# Swapping side chains on a minibinder for a Pseudomonadota transcriptional repressor

Target repressor: MTTCQHHRCQHQALQVAEQRCAEAKVRFTPQRKKVFSIIWQSHKALTASEIIAQMENKQPPITYRALQFLQQMGLVHHINSLNAYVGCPHALHSHTGHMLVCTKCHVVQELDPPTTLQTLTVAAKRHGFQPQQTTIETLGLCPQCA

Starting binder: SLRQGAREYRARSRKFAREIREAYRKYRGRLAAGMSPKKARNAYLDEVDKPIAFFEYFLMMLSKRLQ

The predicted pose of the binder on its target:
């Protein structure tokens, strides 16, 4: 139902990124900021090659290390089946993220996930687990590719 | 080949080890010259970032080739 306005989400995510780096006492270097910006400006999941193409420094190791850093900070999510990266929903939403990802064109849409979360949380807690974050990926075809 | 991959791994590991040893030597020198531990640590982390990035990428590419 609600769709994030891209420039507002990017600004909010950047504020989160700056705060997380400050709290962890790690540097949010210009290379890391550039990779972050490329990903969070995109409506699509991006491969490492697509990100590298947009960098001034096109040496792949620079981008791959930035991606590793951004994943570790919870700012970027890697979709294994597509080998592609999206802005991590947990940077903007405290507990859950539900993403629809088109396997053909890679377009990404976030969903509000309240109905599914309770079932997953209850099940995890019954097993003594204390859930902190839940990410749901729905891979399929968007209306344009269906 | 496994033999070619092993030779490449050993050579690249030695290069990486040299780069880290040099960065560590500079780090120790900065501490001895009176630089604060926080500043010296940050300088060291800056110096090893590129060597680490390139060695990790090399390992990824080598792994793909040997599959």
């Amino acid at each position: 139902m609600t769709t994030c306005q891209h420039h507002r989400c990017q600004h909010q995510a950047l504020q989160v990124a700056e705060q997380r780096c400050a709290e962890a006492k790690v540097r949010f270097t210009p290379q890391r900021k550039k990779v972050f910006s490329i990903i969070w400006q995109s409506h699509k999941a991006l491969t490492a090659s697509e990100i590298i193409a947009q960098m001034e420094n096109k040496q792949p190791p620079i981008t791959y290390r930035a991606l590793q850093f951004l994943q570790q900070m919870g700012l970027v999510h890697h979709i294994n089946s597509l080998n592609a990266y999206v802005g991590c929903p947990h940077a903007l939403h405290s507990h859950t993220g539900h993403m629809l990802v088109c396997t053909k064109c890679h377009v990404v849409q976030e969903l509000d996930p309240p109905t599914t979360l309770q079932t997953l949380t209850v099940a995890a807690k019954r097993h003594g687990f204390q859930p902190q974050q839940t990410t749901i990926e729905t891979l399929g075809l968007c209306p344009q590719c269906a | 080949s496994l033999r070619q991959g092993a030779r490449e791994y050993r050579a690249r590991s030695r290069k990486f080890a040299r780069e880290i040893r040099e960065a560590y030597r500079k780090y120790r020198g900065r501490l001895a010259a009176g630089m604060s531990p926080k500043k010296a640590r940050n300088a060291y982390l800056d110096e090893v970032d590129k060597p680490i990035a390139f060695f990790e990428y090399f390992l990824m590419m080598l792994s793909k080739r040997l599959q």

The binder's second helix lies against the target's Arg27 and Gln59, both in loops, and its helical Pro60, Pro61, Tyr64 and Arg65. Every structure and effect on binding here comes from computation, not experiment.

Each design modifies the baseline, the best binder so far. Swapped residues always belong to the binder, and their contact partners to the target.

## N42Q/E56Q/Y57L

Problem: Asn42 grazes target Arg27, Glu56 forms a salt bridge with Arg65, and Tyr57 rests on Pro60, Pro61 and Tyr64. What does N42Q/E56Q/Y57L do to predicted binding?

Solution: It impairs it severely, and no reliable pose emerges. Losing both a charge and an aromatic ring may be responsible.

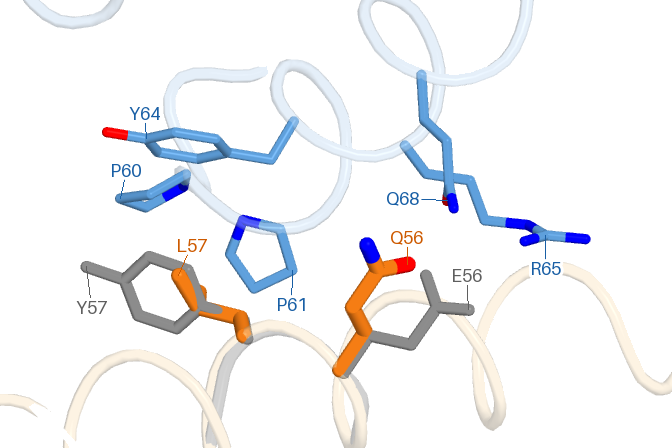
Y57L/E56Q overlaid on the earlier pose near target Pro61, Tyr64 and Arg65, with old side chains gray, new ones orange and target residues blue. Here and below, any dashes link polar atoms that lie close in one sampled model; the description keeps to bonds found in a majority of the models.

## I52A/F54W/Y57I

Problem: Ile52 leans on target Arg65, Phe54 on Gln59 and Pro61, and Tyr57 on both prolines and Tyr64. Briefly, what should I52A/F54W/Y57I do?

Solution: It is expected to diminish binding greatly, leaving placement uncertain. Aromatic faces stack well against prolines, which isoleucine probably cannot mimic.

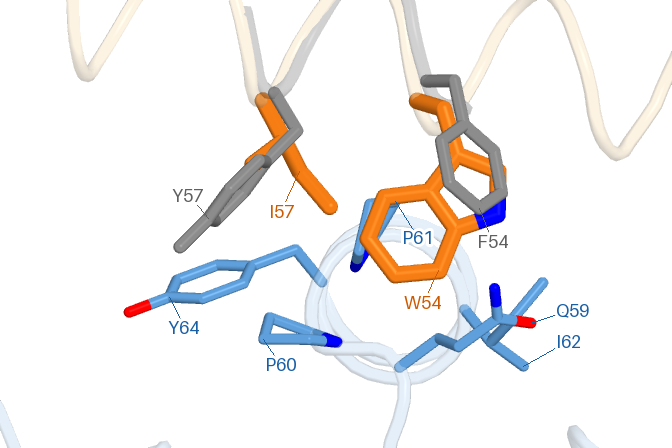
Y57I/F54W overlaid on the earlier pose near target Gln59, Pro61 and Tyr64.

## D49Y/F54M/Y57W

Problem: Asp49 pairs with target Arg65, while Phe54 and Tyr57 share Pro61. Does D49Y/F54M/Y57W help or harm?

Solution: It harms predicted binding badly, with no convincing pose. Removing an acid while reshaping both aromatic contacts may be too disruptive.

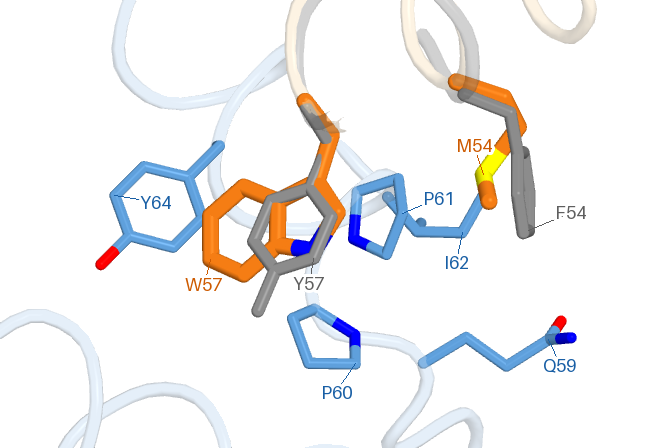
Y57W/F54M overlaid on the earlier pose near target Gln59, Pro61 and Tyr64.

## A53K/E56T/M60Q

Problem: Ala53 nestles against target Pro61 and Arg65, Glu56 bridges to Arg65, and Met60 touches Tyr64. Does A53K/E56T/M60Q affect binding?

Solution: It seems to: modelled binding weakens sharply, and docking is unresolved. Lysine may crowd the site and repel Arg65 just as a neutralizing acid disappears.

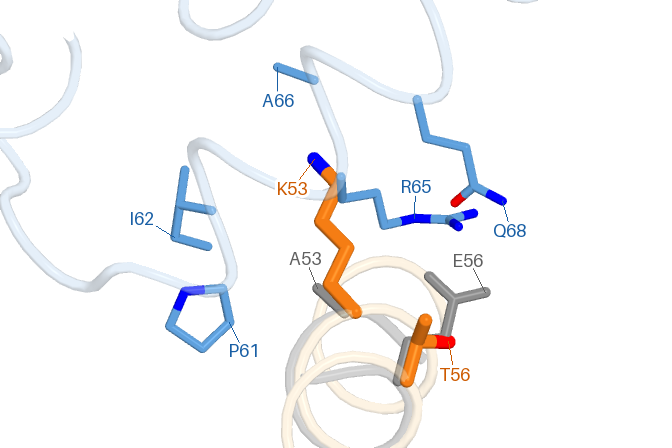
E56T/A53K overlaid on the earlier pose near target Pro61 and Arg65.

## D49L/I52V/E56F

Problem: Asp49, Ile52 and Glu56 surround target Arg65. Is D49L/I52V/E56F a downgrade from the baseline?

Solution: Yes, a large predicted downgrade, without a dependable pose. Hydrophobic replacements for both acids presumably leave the arginine's charge unmatched.

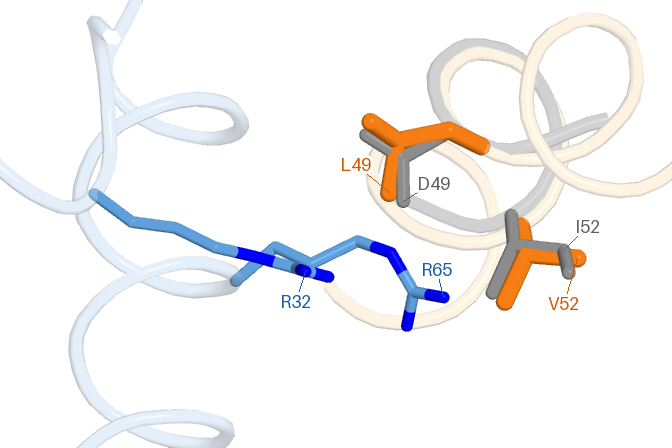
D49L/I52V overlaid on the earlier pose near target Arg32 and Arg65.

## D46W/F54M/Y57W

Problem: Asp46 pairs with target Arg27, while Phe54 and Tyr57 cover the proline patch. Would D46W/F54M/Y57W mature affinity?

Solution: No, computed affinity erodes steeply, and placement is unclear. The missing acid could matter, as could F54M/Y57W, shared with an earlier weak design.

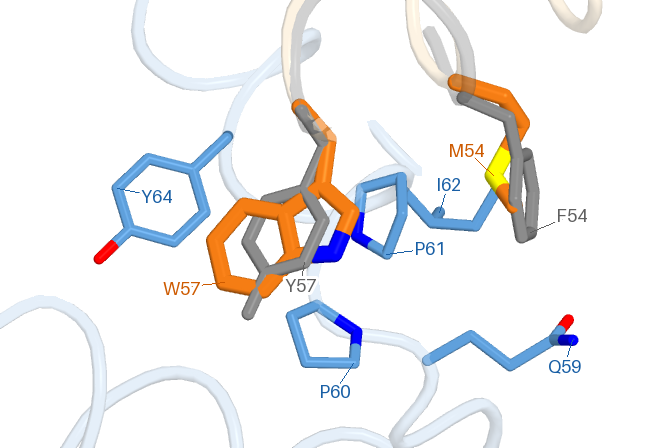
Y57W/F54M overlaid on the earlier pose near target Pro60, Pro61 and Tyr64.

## G5A/L45E

Problem: Neither Gly5, in the first helix, nor Leu45, in the second, steadily touches the target. Explain what G5A/L45E does to binding.

Solution: It enhances predicted binding and becomes the baseline. Glu45 gains a salt bridge to target Arg27, a plausible cause. Ala5 makes no lasting contact but may stabilize its helix.

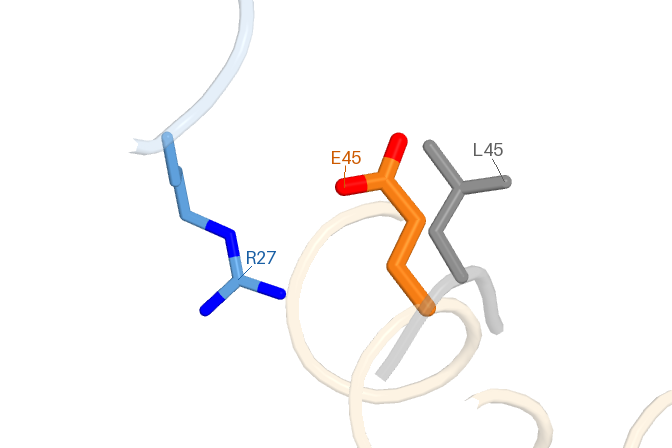
L45E beside target Arg27.

## E45L/S63A

Problem: Glu45 pairs with target Arg27, and Ser63 has no stable partner. What is the expected effect of E45L/S63A?

Solution: It is expected to diminish binding. Leu45 only brushes Arg27 and Ala63 stays unengaged, which points toward the lost salt bridge.

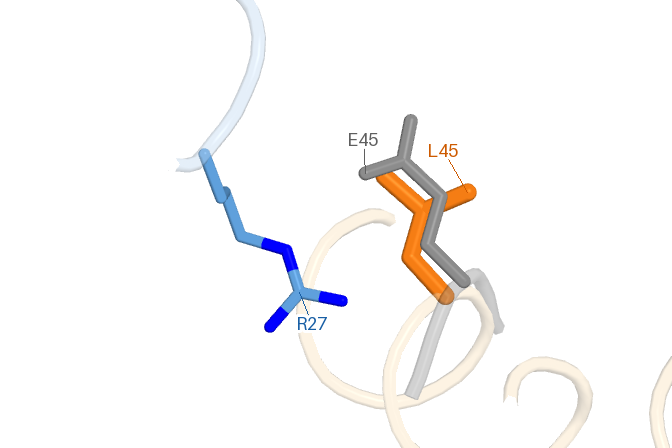
E45L beside target Arg27.

## K38E/N42S/E45L

Problem: Lys38 lacks a steady partner, Asn42 now rests on target Arg27, and Glu45 bridges to it. Plainly, does K38E/N42S/E45L help or harm?

Solution: It harms modelled binding considerably. Glu38 finds no partner, and Ser42 and Leu45 scarcely reach Arg27. Loosening two holds on that arginine likely explains the drop.

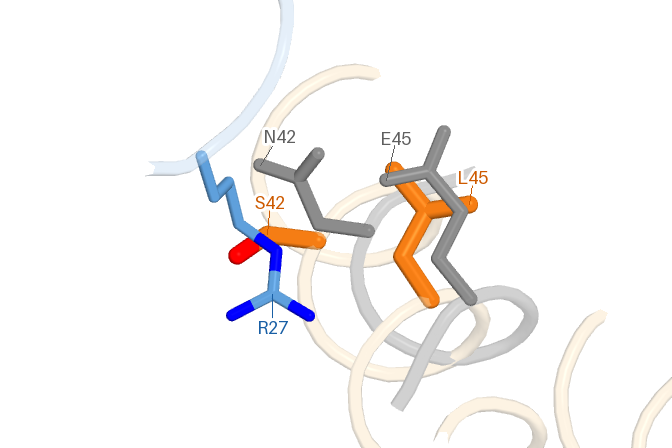
E45L/N42S beside target Arg27.

## D46S/I52K/Y57T

Problem: Asp46 pairs with target Arg27, Ile52 meets Arg65, and Tyr57 covers the prolines and Tyr64. Does D46S/I52K/Y57T affect binding?

Solution: Apparently so: predicted binding weakens drastically, with no trustworthy pose. A lost acid, a positive charge beside Arg65 and a missing ring could each contribute.

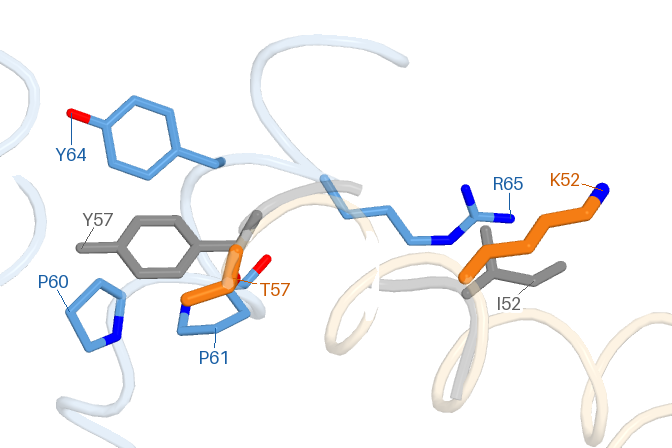
Y57T/I52K overlaid on the earlier pose near target Pro61, Tyr64 and Arg65.

## D49P/F54W/Y57F

Problem: Asp49 bridges to target Arg65, while Phe54 and Tyr57 flank Pro61. Should D49P/F54W/Y57F count as a downgrade?

Solution: Yes, a steep computed downgrade, with no settled pose. Proline removes the charge and may kink the helix, so the aromatic swaps are hard to judge.

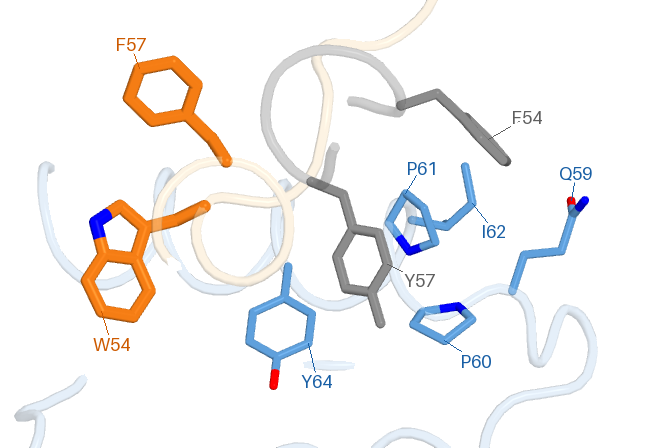
F54W/Y57F overlaid on the earlier pose near target Gln59, Pro61 and Tyr64.

## R3E/N42D/Y57W

Problem: Arg3 has no regular target contact, Asn42 lies against Arg27, and Tyr57 against Pro60, Pro61 and Tyr64. Is R3E/N42D/Y57W affinity-maturing?

Solution: No, predicted affinity erodes. Glu3 stays unengaged, Asp42 gains a salt bridge to Arg27, and Trp57 keeps all three partners. These contacts do not explain the decline.

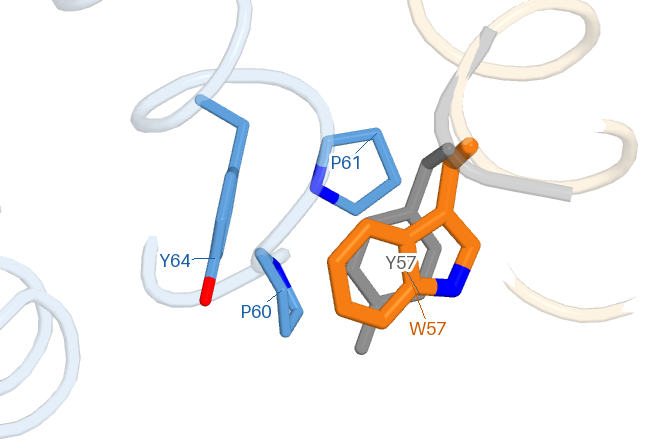
Y57W against target Pro60, Pro61 and Tyr64.

## F54L/E56D

Problem: Phe54 touches target Gln59 and Pro61, and Glu56 pairs with Arg65. What does F54L/E56D do to binding?

Solution: It greatly impairs modelled binding, leaving the pose in doubt. Aspartate keeps the charge, so the lost ring is the likelier cause, though neither swap is tested alone.

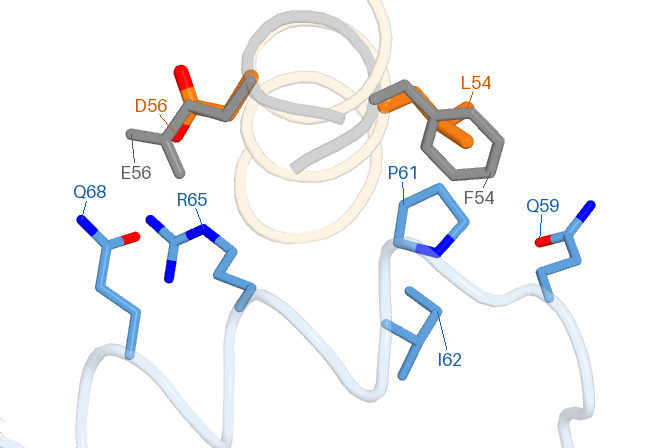
F54L/E56D near target Gln59, Pro61 and Arg65.

## Q4N/N42D/F54Y

Problem: Gln4 has no steady partner, Asn42 rests on target Arg27, and Phe54 on Gln59 and Pro61. In short, what should Q4N/N42D/F54Y do?

Solution: It is expected to enhance binding, and it becomes the baseline. Tyr54 hydrogen-bonds to Gln59 and contacts Pro61 and Ile62, which binder Ala53 also reaches. Asn4 remains unengaged and Asp42 only skims Arg27, so tyrosine's added hydroxyl plausibly matters most.

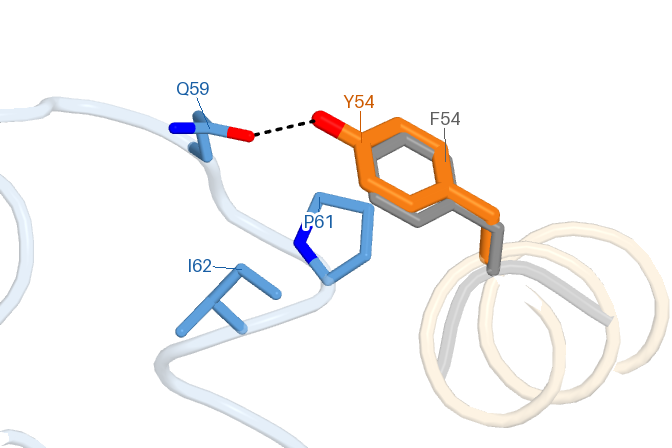
F54Y against target Gln59, Pro61 and Ile62.

## E45D/D46Y/M60Y

Problem: Glu45 and Asp46 both pair with target Arg27, and Met60 lies on Tyr64. Does E45D/D46Y/M60Y help or harm?

Solution: It harms predicted binding heavily, and no credible pose results. Shortening one acid and removing the other may release Arg27, and the bulkier Tyr60 may fit poorly.

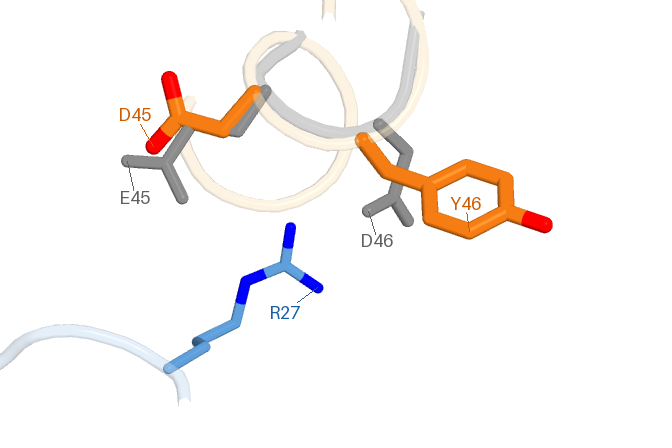
E45D/D46Y overlaid on the earlier pose beside target Arg27.

## D46E/I52Y/Y54W

Problem: Asp46 bridges to target Arg27, Ile52 meets Arg65, and Tyr54 hydrogen-bonds to Gln59 while touching Pro61 and Ile62. Does D46E/I52Y/Y54W affect binding?

Solution: It seems to: computed binding weakens markedly. Glu46 and Tyr52 keep their partners, but Trp54 only rests on Gln59 and Pro61, without the hydrogen bond. Binder Glu45 loses its salt bridge, and both Ile62 contacts vanish. The larger side chains may shift the helix.

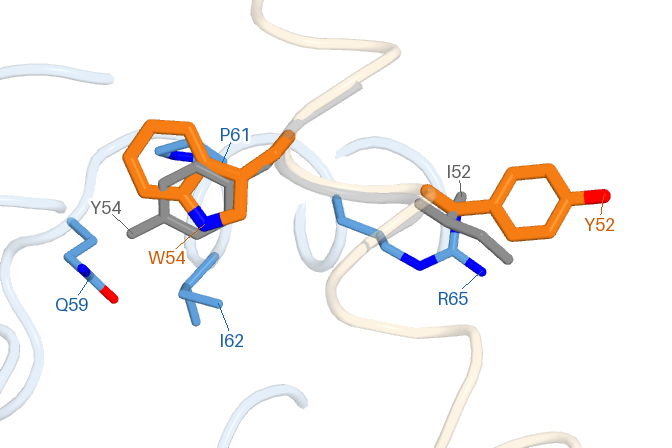
Y54W/I52Y near target Gln59, Pro61, Ile62 and Arg65.

## D42N/E45L

Problem: Asp42 grazes target Arg27, and Glu45 pairs with it. Is D42N/E45L a downgrade?

Solution: Yes, a predicted downgrade. Both replacements make only glancing contact with Arg27, and binder Tyr54 slips off Ile62. Every design with E45L loses ground, suggesting that this charge matters.

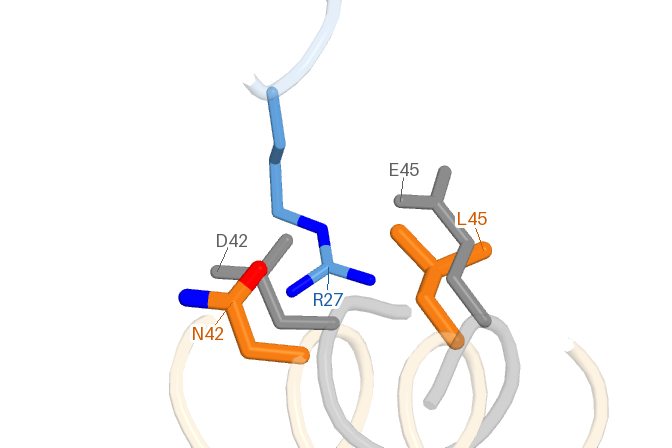
D42N/E45L beside target Arg27.

## K38E/P51A/E56D

Problem: Lys38 and Pro51 lack steady target contacts, and Glu56 bridges to Arg65. Would K38E/P51A/E56D mature affinity?

Solution: Yes, predicted affinity matures, and this becomes the baseline. Asp56 keeps the bridge, while Glu38 and Ala51 remain unengaged. Binder Asp42 gains a backbone hydrogen bond to Arg27, and Asp49 bridges to Arg32 and presses against Arg65, though Ala53 leaves Ile62. Removing proline may regularize the helix, and Glu38 may suit the positive surface, but their contributions cannot be separated.

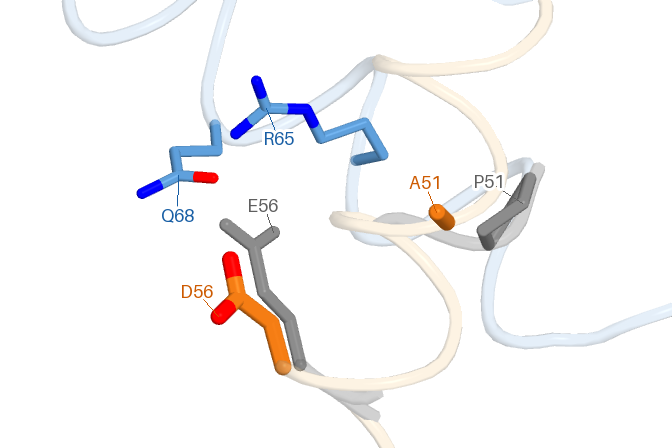
E56D/P51A near target Arg65 and Gln68.

## Q4N/G5A/K38E/N42D/L45E/P51A/F54Y/E56D

The best design carries these swaps and is predicted to bind far better than the starting binder, with a confidently modelled interface.

Final binder: SLRNAAREYRARSRKFAREIREAYRKYRGRLAAGMSPEKARDAYEDEVDKAIAYFDYFLMMLSKRLQ

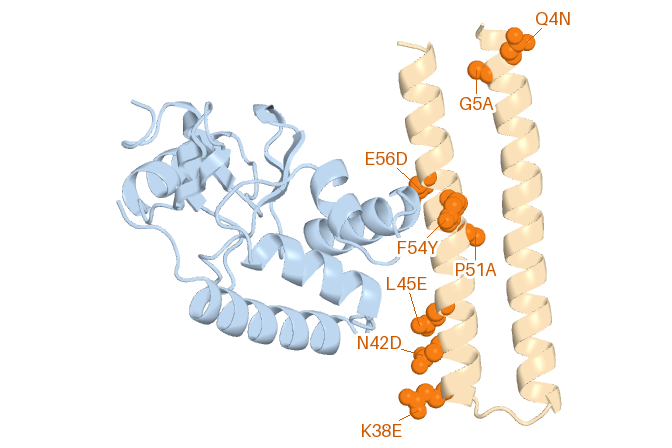
The whole final complex, with the target pale blue, the binder pale orange and changed side chains as orange spheres.

## What the target wants

The predictions favor acids facing the target's arginines: binder Asp42, Glu45 and Asp46 around Arg27, Asp49 between Arg32 and Arg65, and Asp56 at Arg65.

They also favor close packing along the same helix. Binder Ile52 lies on Arg65, small Ala53 fits against Pro61 and Arg65, and Met60 covers Tyr64. Tyrosine suits position 54, offering a ring to Pro61 and Ile62 and a hydrogen bond to Gln59. Binder Tyr57 spans Pro60, Pro61 and Tyr64, and no design replacing it improves.

The predictions disfavor stripping these acids, placing lysine beside target Arg65, putting proline at binder position 49, and trading either tyrosine for tryptophan or a nonaromatic side chain. Because swaps always come in groups, these preferences remain inferences.